Side-chain choices in a minibinder against a Paenibacillaceae glycosyltransferase

A phenylalanine on a loop of the target, a glycosyltransferase from Paenibacillaceae, was the landmark of this binding site. The first and third helices of a 70-residue minibinder both gathered around its ring, while the second helix lay against a target tryptophan on another loop. All structures and binding effects described here were computed rather than measured, and they may be mistaken.

Target sequence: MSSPLVSIIIPFYNDGFVNQAVASALSQTYPNIEIIVVDDGSTVNQHLLDPFRSSIHYVGKANGGTASALNHGIRMSSGEYIAWLSSDDLFYPHKIAGQLGHMLTHGALISATDFDLIGAGGELLQPQLAVKFASAGAFLRALHTFCPINGCTVMMHRSVVGRIGWFNEGLRYTQDYDYWMRTILSGIDFHFVHSPLTAYRWHENSGTSRHLDQVNAEFDAVHSWYANGLNELIARVGG

Starting binder: KKLRFFPISMTLMIYIKLKRKVKEKGLKKGTREYKKMKSFERIIDKYYRKLNKKDRKELEEFMEYLAEEV

Here is the predicted structure of the unmutated complex.
Amino acid sequence: MSSPLVSIIIPFYNDGFVNQAVASALSQTYPNIEIIVVDDGSTVNQHLLDPFRSSIHYVGKANGGTASALNHGIRMSSGEYIAWLSSDDLFYPHKIAGQLGHMLTHGALISATDFDLIGAGGELLQPQLAVKFASAGAFLRALHTFCPINGCTVMMHRSVVGRIGWFNEGLRYTQDYDYWMRTILSGIDFHFVHSPLTAYRWHENSGTSRHLDQVNAEFDAVHSWYANGLNELIARVGG
Amino acid sequence: KKLRFFPISMTLMIYIKLKRKVKEKGLKKGTREYKKMKSFERIIDKYYRKLNKKDRKELEEFMEYLAEEV
Repeated sequence: MSSPLVSIIIPFYNDGFVNQAVASALSQTYPNIEIIVVDDGSTVNQHLLDPFRSSIHYVGKANGGTASALNHGIRMSSGEYIAWLSSDDLFYPHKIAGQLGHMLTHGALISATDFDLIGAGGELLQPQLAVKFASAGAFLRALHTFCPINGCTVMMHRSVVGRIGWFNEGLRYTQDYDYWMRTILSGIDFHFVHSPLTAYRWHENSGTSRHLDQVNAEFDAVHSWYANGLNELIARVGG
Repeated sequence: KKLRFFPISMTLMIYIKLKRKVKEKGLKKGTREYKKMKSFERIIDKYYRKLNKKDRKELEEFMEYLAEEV
């Protein structure tokens, strides 16, 4: 009974919290992991990873954005399951074991978890911030309005990449929303684990808060690609 | 209905929960929690002021929706 390998992919671009993210990934109670840090052309803070170099796979690439870093890390990875950890977020110690256990028990190909909100200093600001939906229909309808799935909560089986392809590297802010939409519309169900297994860090310089008009325009464009298919799925689900 | 609220949705959820906490615990203007609530309020106000009248109404409805879900 081998435990499946889980690949934790950490896109990194200049983030000063990256050492904390890596430390949280190394502290998992689940033992069969590989940690891949994809340096997306950083110019500062690379030295924060010096203490971890023997415990991680550190790979560099020319700057291309989060989607390009995620794809590069997945191509370098060997894990049956893939988890995304943003360089400013944290995995709680039971994240991999708890989420993988759920997925194995239910035969899930992709899942998201609840999460806590932490401040720049790591202080708990809000517990259990994920939106909870009363039905599949409510979840699907929400996708017309916003993305309720936080990428730092997602684990997926590698076969998802084979079925729906790679993150769209032309997207700067909504590569996650685009990917979740393709996954859902292909007929793969998102499972939800109600435990807060990750901590999402909020700070005033978070990327989306600085580029609201650009993020909104990109989201609107991506939504327009999927809106009809989403409406058809909502009608089929009934609710 | 355009998804103009996508970039602000996390900020709205944080604000709604902070505002609830401040009210429930009677936290004063000088506290860290109150100051943090006001910083999110300023972000939301800046976004709100960029919207036309129709979109402001839609944002208000979205905030009510999130308050029920969070």

Each round made one mutation in the running best, which at first was the starting binder. Round 1 tried Phe6→Tyr in helix 1, where the phenylalanine nestled among the target's Phe146, Cys147, Thr174, Val215 and Phe219. The modelled interaction stayed about the same, and Phe6 was kept. Tyrosine added a hydrogen bond to the target's Asp176 but lost the contact with Phe146, so the gain and the loss may have cancelled.

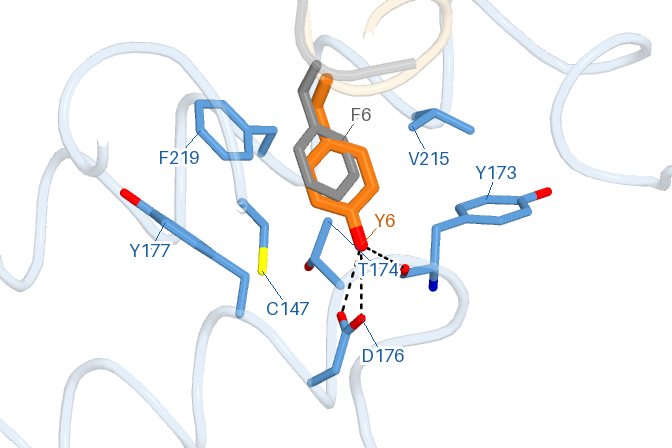
Phe6→Tyr, with the old side chain in gray, the new one in orange and target residues, including Cys147, Asp176 and Phe219, in blue. Dashes in these pictures mark polar contacts in a single prediction; the text follows the consensus of the predictions, so the two can differ.

Round 2 made Arg4→Tyr, replacing a helix 1 residue that only grazed the target's Asn216. The calculation had no clear preference, so Arg4 stayed. The tyrosine lay against the target's Phe219, Asp220 and His223 and hydrogen-bonded to the latter two. These added contacts brought no evident benefit, perhaps because polar groups must give up bonds to water before pairing with each other.

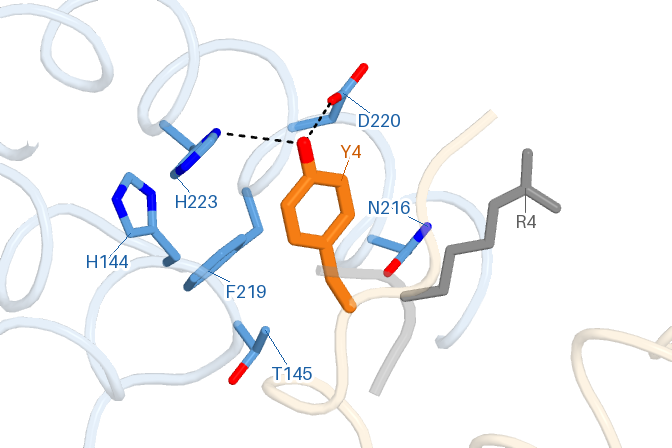
Arg4→Tyr beside the target's Asn216, Phe219, Asp220 and His223.

In round 3, Arg32→Pro changed a helix 2 residue that had no lasting contact with the target. The mutation was computed to be roughly neutral and was not carried forward. Proline made no steady contact either. It often disrupts helices, but this position seemed to tolerate it.

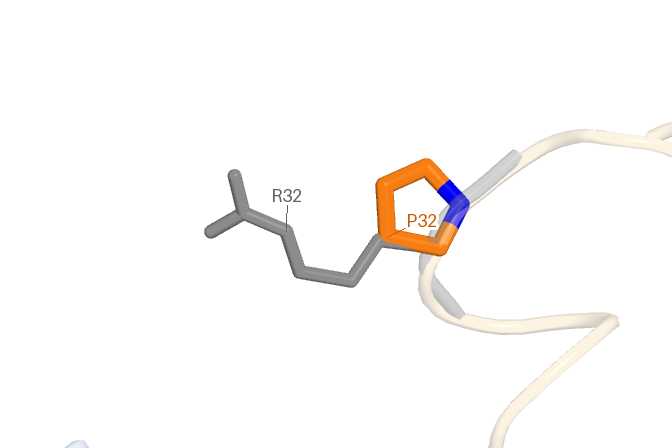
Arg32→Pro, with the old binder laid onto the new pose and no target residue near enough to draw.

Round 4 tested Met10→Gln in helix 1, where methionine rested on the target's Phe115, Leu129 and Tyr200. The mutation was disfavored by the calculation, and Met10 remained. The variant could not be placed reliably on the target, so its contacts were unknown. Glutamine is nearly as long as methionine, but its polar amide probably suited this oily, aromatic patch poorly.

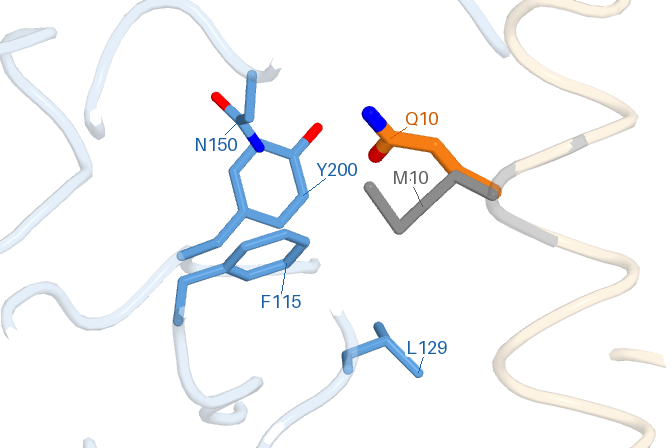
Met10→Gln laid onto the earlier pose, with the target's Phe115, Leu129, Asn150 and Tyr200.

Round 5 brought Phe40→Tyr to helix 2, whose phenylalanine leaned on the target's Trp202. The modelled interaction got weaker, and the mutation was dropped. No dependable structure of the complex emerged. Tyrosine extends the ring by a hydroxyl group, and one possibility is that there was no room for it.

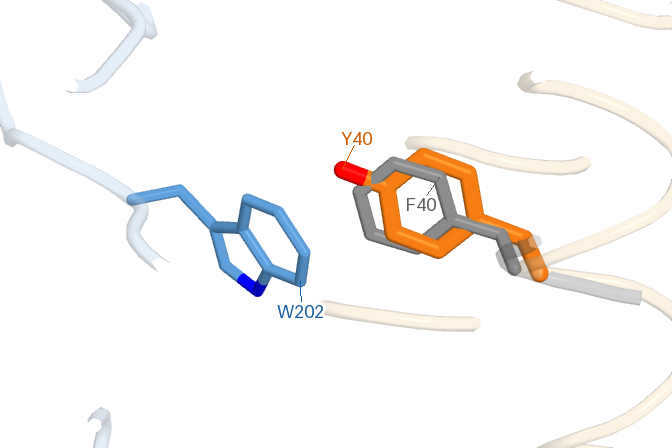
Phe40→Tyr next to the target's Trp202.

Round 6 tried Phe6→Val, removing the ring that reached the target's Phe146, Cys147, Thr174, Val215 and Phe219. This was computed to be unfavorable, so the running best was unchanged. The variant's position on the target was uncertain. Since tyrosine had been tolerated here, the pocket probably needed a large ring to span it, which short, branched valine cannot supply.

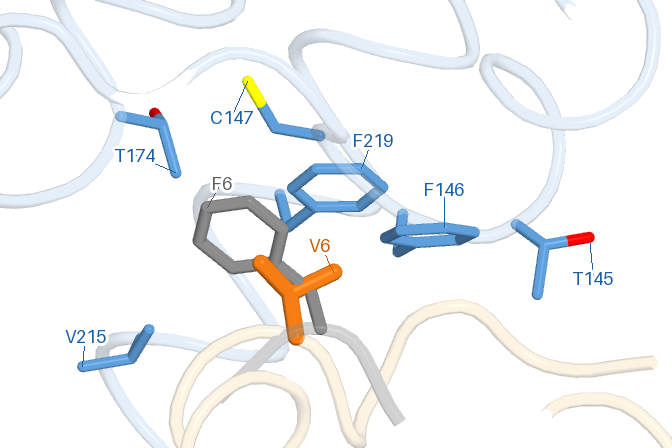
Phe6→Val among the target's Phe146, Cys147, Thr174, Val215 and Phe219.

In round 7, Glu69→Arg reversed a charge near the end of helix 3, where glutamate had just brushed the target's Val131 and Lys132. The modelled interaction got stronger, and the variant became the running best. Arg69 settled against Val131, and its backbone hydrogen-bonded to the backbone of Lys132. The binder's Val70 also reached Val131, and its Arg4 met the target's Thr145. The hydrocarbon stem of arginine may have covered Val131 and drawn the two backbones together. Attraction to the neighboring charge would not explain the result, since Lys132 is also positive.

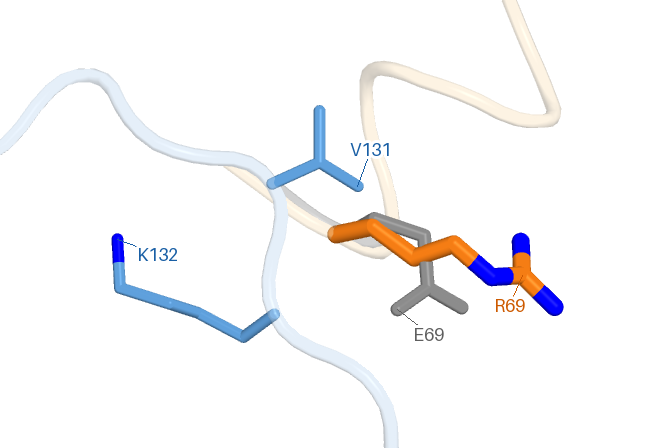
Glu69→Arg with the target's Val131 and Lys132.

Round 8 made Ile14→Met in helix 1. The isoleucine touched the target's Leu117, Leu129 and Trp202, and its backbone hydrogen-bonded to the target's Gln126. The calculation disfavored the mutation, and Ile14 was retained. No trustworthy placement was found for the variant. Both residues are hydrophobic, so shape was the likelier issue, with a compact branched side chain fitting better than a long flexible one.

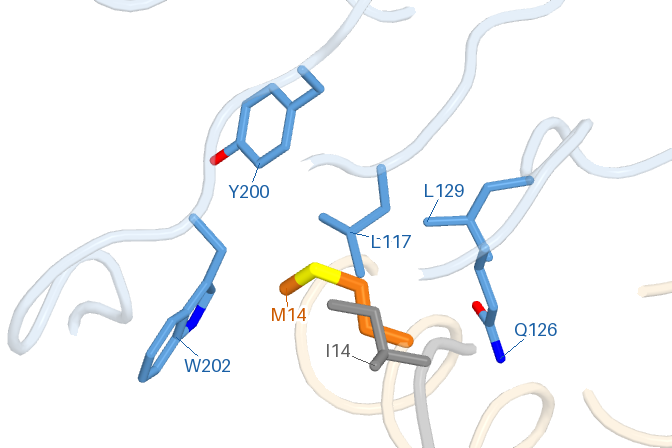
Ile14→Met near the target's Leu117, Gln126, Leu129 and Trp202.

Round 9 tested Phe62→Val in helix 3, where the ring lay against the target's Thr145 and Phe146. The modelled interaction got much weaker, and Phe62 stayed. The new contacts could not be established. Valine probably fell short of Phe146, losing the packing between aromatic rings, and it may also have loosened the binder's own helical bundle.

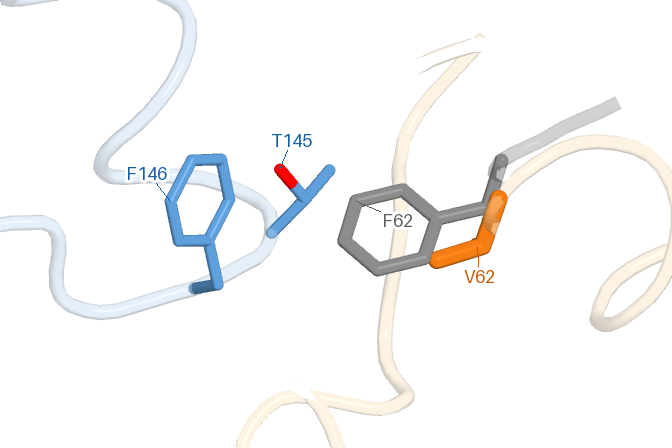
Phe62→Val facing the target's Thr145 and Phe146.

In round 10, Met13→Leu altered a helix 1 residue that touched the target's Val131. The mutation was neither favored nor disfavored to any clear degree, and methionine was kept. Leucine still reached Val131, suggesting that either medium-sized hydrophobic residue could serve. Elsewhere, the binder's Arg4 lost its contacts with the target's His144 and Thr145, and Ile14 parted from the target's Leu129, without evident cost.

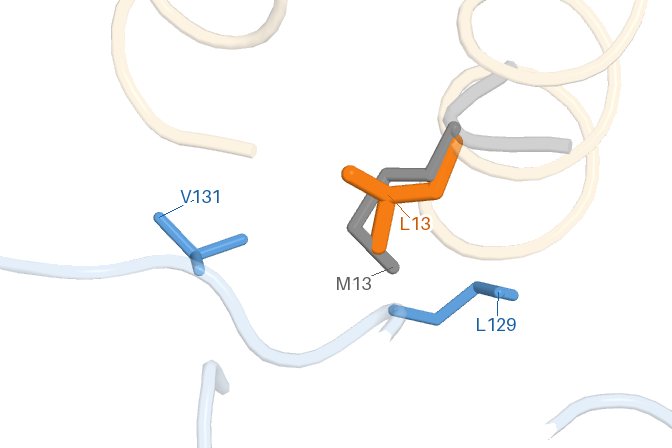
Met13→Leu alongside the target's Leu129 and Val131.

Round 11 tried Met13→Trp at the same contact with the target's Val131. It was computed to be strongly unfavorable and was set aside. The calculation gave no reliable arrangement for the complex. Given that leucine had been accepted, the large, rigid indole ring most likely exceeded the space between helix 1 and the target loop.

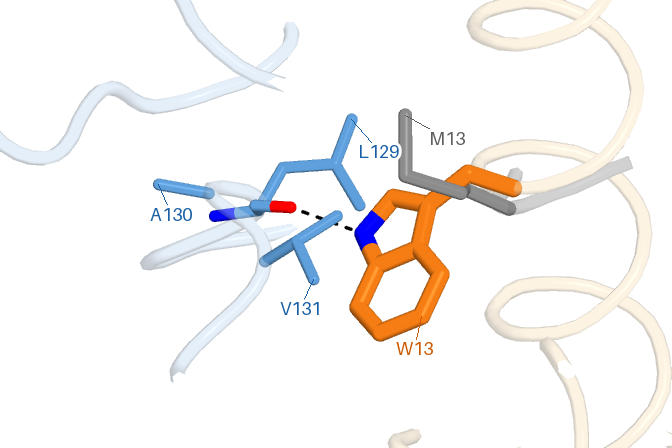
Met13→Trp with the target's Leu129, Ala130 and Val131.

Round 12 made Pro7→Val in helix 1, where proline sat against Leu212, Val215 and Asn216 on a target helix. The modelled interaction changed little, and Pro7 remained. Valine held on to Leu212 and Val215 but not Asn216. The binder's Ile14 also lost its backbone hydrogen bond to the target's Gln126, and Lys36 left the target's Leu125. Covering Leu212 and Val215 with a small nonpolar group may have been what mattered here.

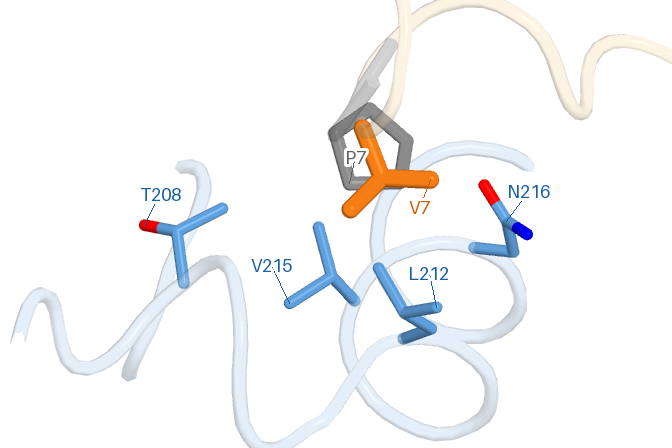
Pro7→Val against the target's Leu212, Val215 and Asn216.

Round 13 introduced Arg69→Asp, replacing the arginine that lay on the target's Val131 and shared a backbone hydrogen bond with its Lys132. The mutation was disfavored by the calculation, so Arg69 stayed. How the variant would sit was unresolved. Aspartate is acidic like the original glutamate and even shorter, so it probably offered Val131 little nonpolar surface.

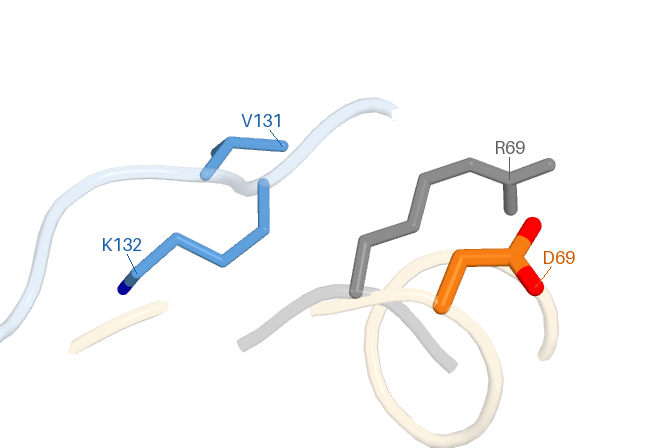
Arg69→Asp laid onto the earlier pose, beside the target's Val131 and Lys132.

In round 14, Arg69→Tyr put a ring at that same contact with the target's Val131 and Lys132. The modelled interaction got weaker, and arginine was again retained. With no dependable placement, there were no contacts to explain the result. Bulk alone was apparently insufficient, and arginine's flexible reach, its positive charge or both may have set it apart from tyrosine and the acidic residues.

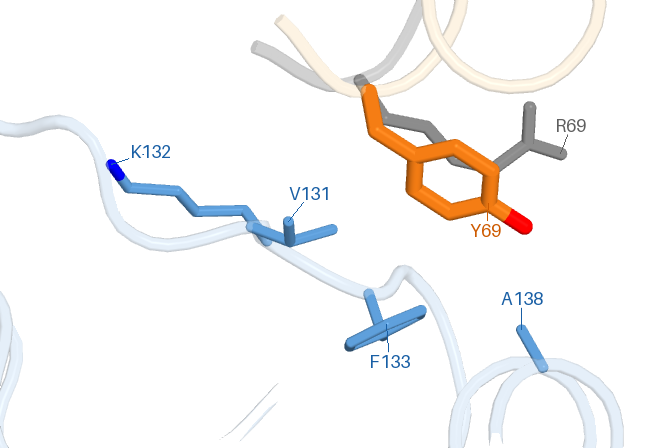
Arg69→Tyr near the target's Val131, Lys132, Phe133 and Ala138.

Round 15 tested Ser9→Glu in helix 1, where the small serine sat against the target's Phe146. This was computed to be unfavorable, and Ser9 was kept. The variant's contacts remained uncertain. Glutamate may have crowded a space shared with the binder's other Phe146 partners, and its charge would be costly to bury against an aromatic ring.

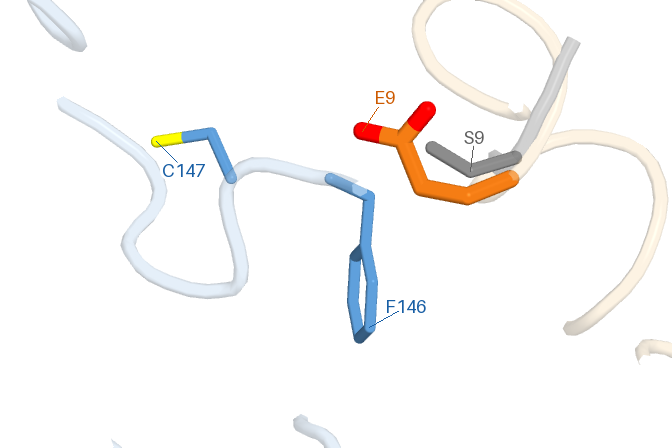
Ser9→Glu beside the target's Phe146 and Cys147.

Round 16 tried Phe40→Ala, replacing the helix 2 ring that leaned on the target's Trp202. The calculation strongly favored the mutation, which joined Arg69 in the running best. Alanine still touched Trp202. The binder's Leu18 now reached the target's Leu117, Lys21 hydrogen-bonded to the backbone of the target's Leu125, and Arg32 met the target's Glu123. In exchange, the binder's Arg4 left Thr145, and its Ile14 and Lys17 lost hydrogen bonds to the target's Gln126 and Pro127, respectively. Together with the tyrosine result, this suggested that a large ring at position 40 had been an obstacle, and that a methyl group let the helices settle more snugly.

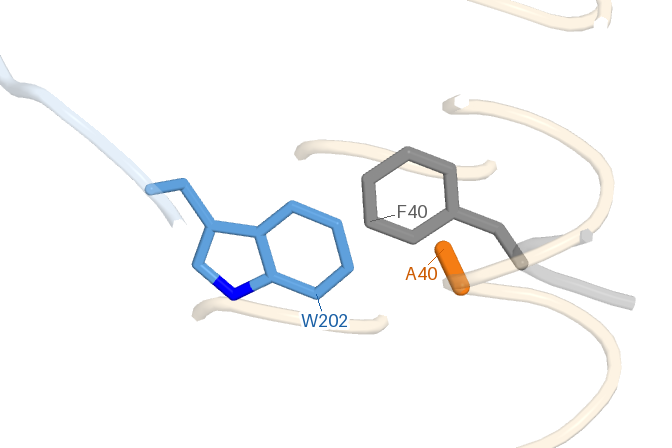
Phe40→Ala next to the target's Trp202.

Round 17 made Lys36→Val, one turn away on helix 2. In the running best, the lysine lay along the target's Leu125 and Trp202 and hydrogen-bonded to the backbone of Trp202. The modelled interaction got stronger, and the mutation was carried forward. Valine kept both packing partners without the hydrogen bond. The binder's Leu3 gained contacts with the target's His144 and His223, while Arg4 lost a salt bridge to the target's Asp220 and Ile43 left the target's Glu204. Valine probably supplied the nonpolar surface of the lysine stem without confining a flexible, charged side chain.

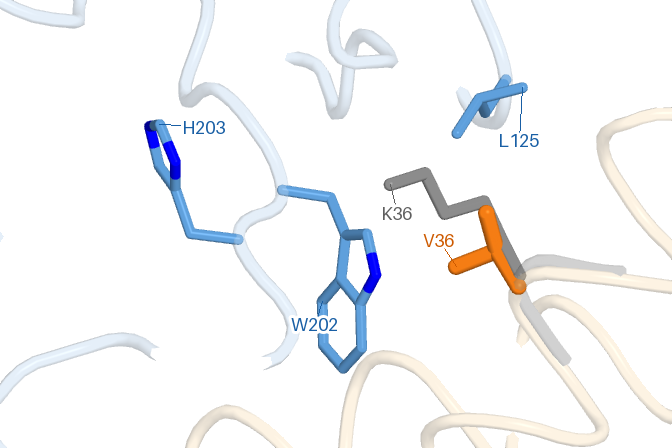
Lys36→Val with the target's Leu125, Trp202 and His203.

The best design overall carried Lys36→Val/Phe40→Ala/Glu69→Arg. Its modelled interaction was much stronger than that of the starting binder, and its interface was predicted with confidence.

Final binder: KKLRFFPISMTLMIYIKLKRKVKEKGLKKGTREYKVMKSAERIIDKYYRKLNKKDRKELEEFMEYLAERV

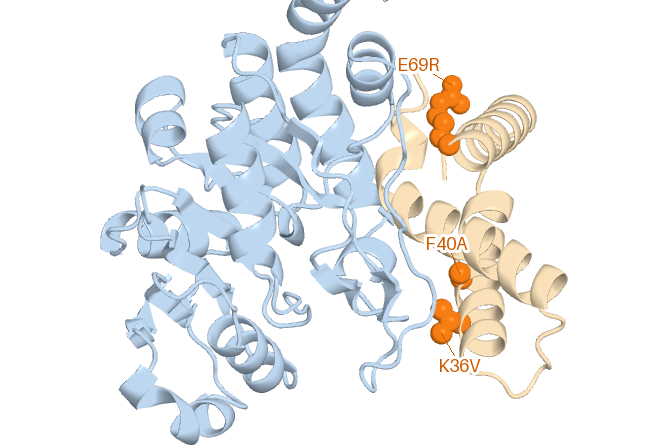
The whole final complex, with the target in pale blue, the binder in pale orange and the side chains that differ from the start as orange spheres.

Against this target, the predictions favored a largely hydrophobic face with side chains sized to each patch. On binder helix 1, that meant an aromatic ring at position 6 for the pocket lined by the target's Cys147, Val215 and Phe219, and a small nonpolar residue at 7. It also meant methionine at 10, methionine or leucine at 13, and isoleucine at 14. Around the target's Phe146, they favored a small serine at 9 and a full phenylalanine ring at 62. The target's Trp202 was best met by compact nonpolar residues, valine at 36 and alanine at 40, and its Val131 and Lys132 by arginine at 69.

The predictions argued against shrinking the rings at binder positions 6 and 62, placing large rings at 13 or 40, and bringing a charge to 9 or a polar amide to 10. They also disfavored methionine at 14 and an acidic residue or tyrosine at 69. Extra hydrogen bonds at 4 and 6 earned no clear predicted gain, so close nonpolar fit appeared to be the better guide at this site.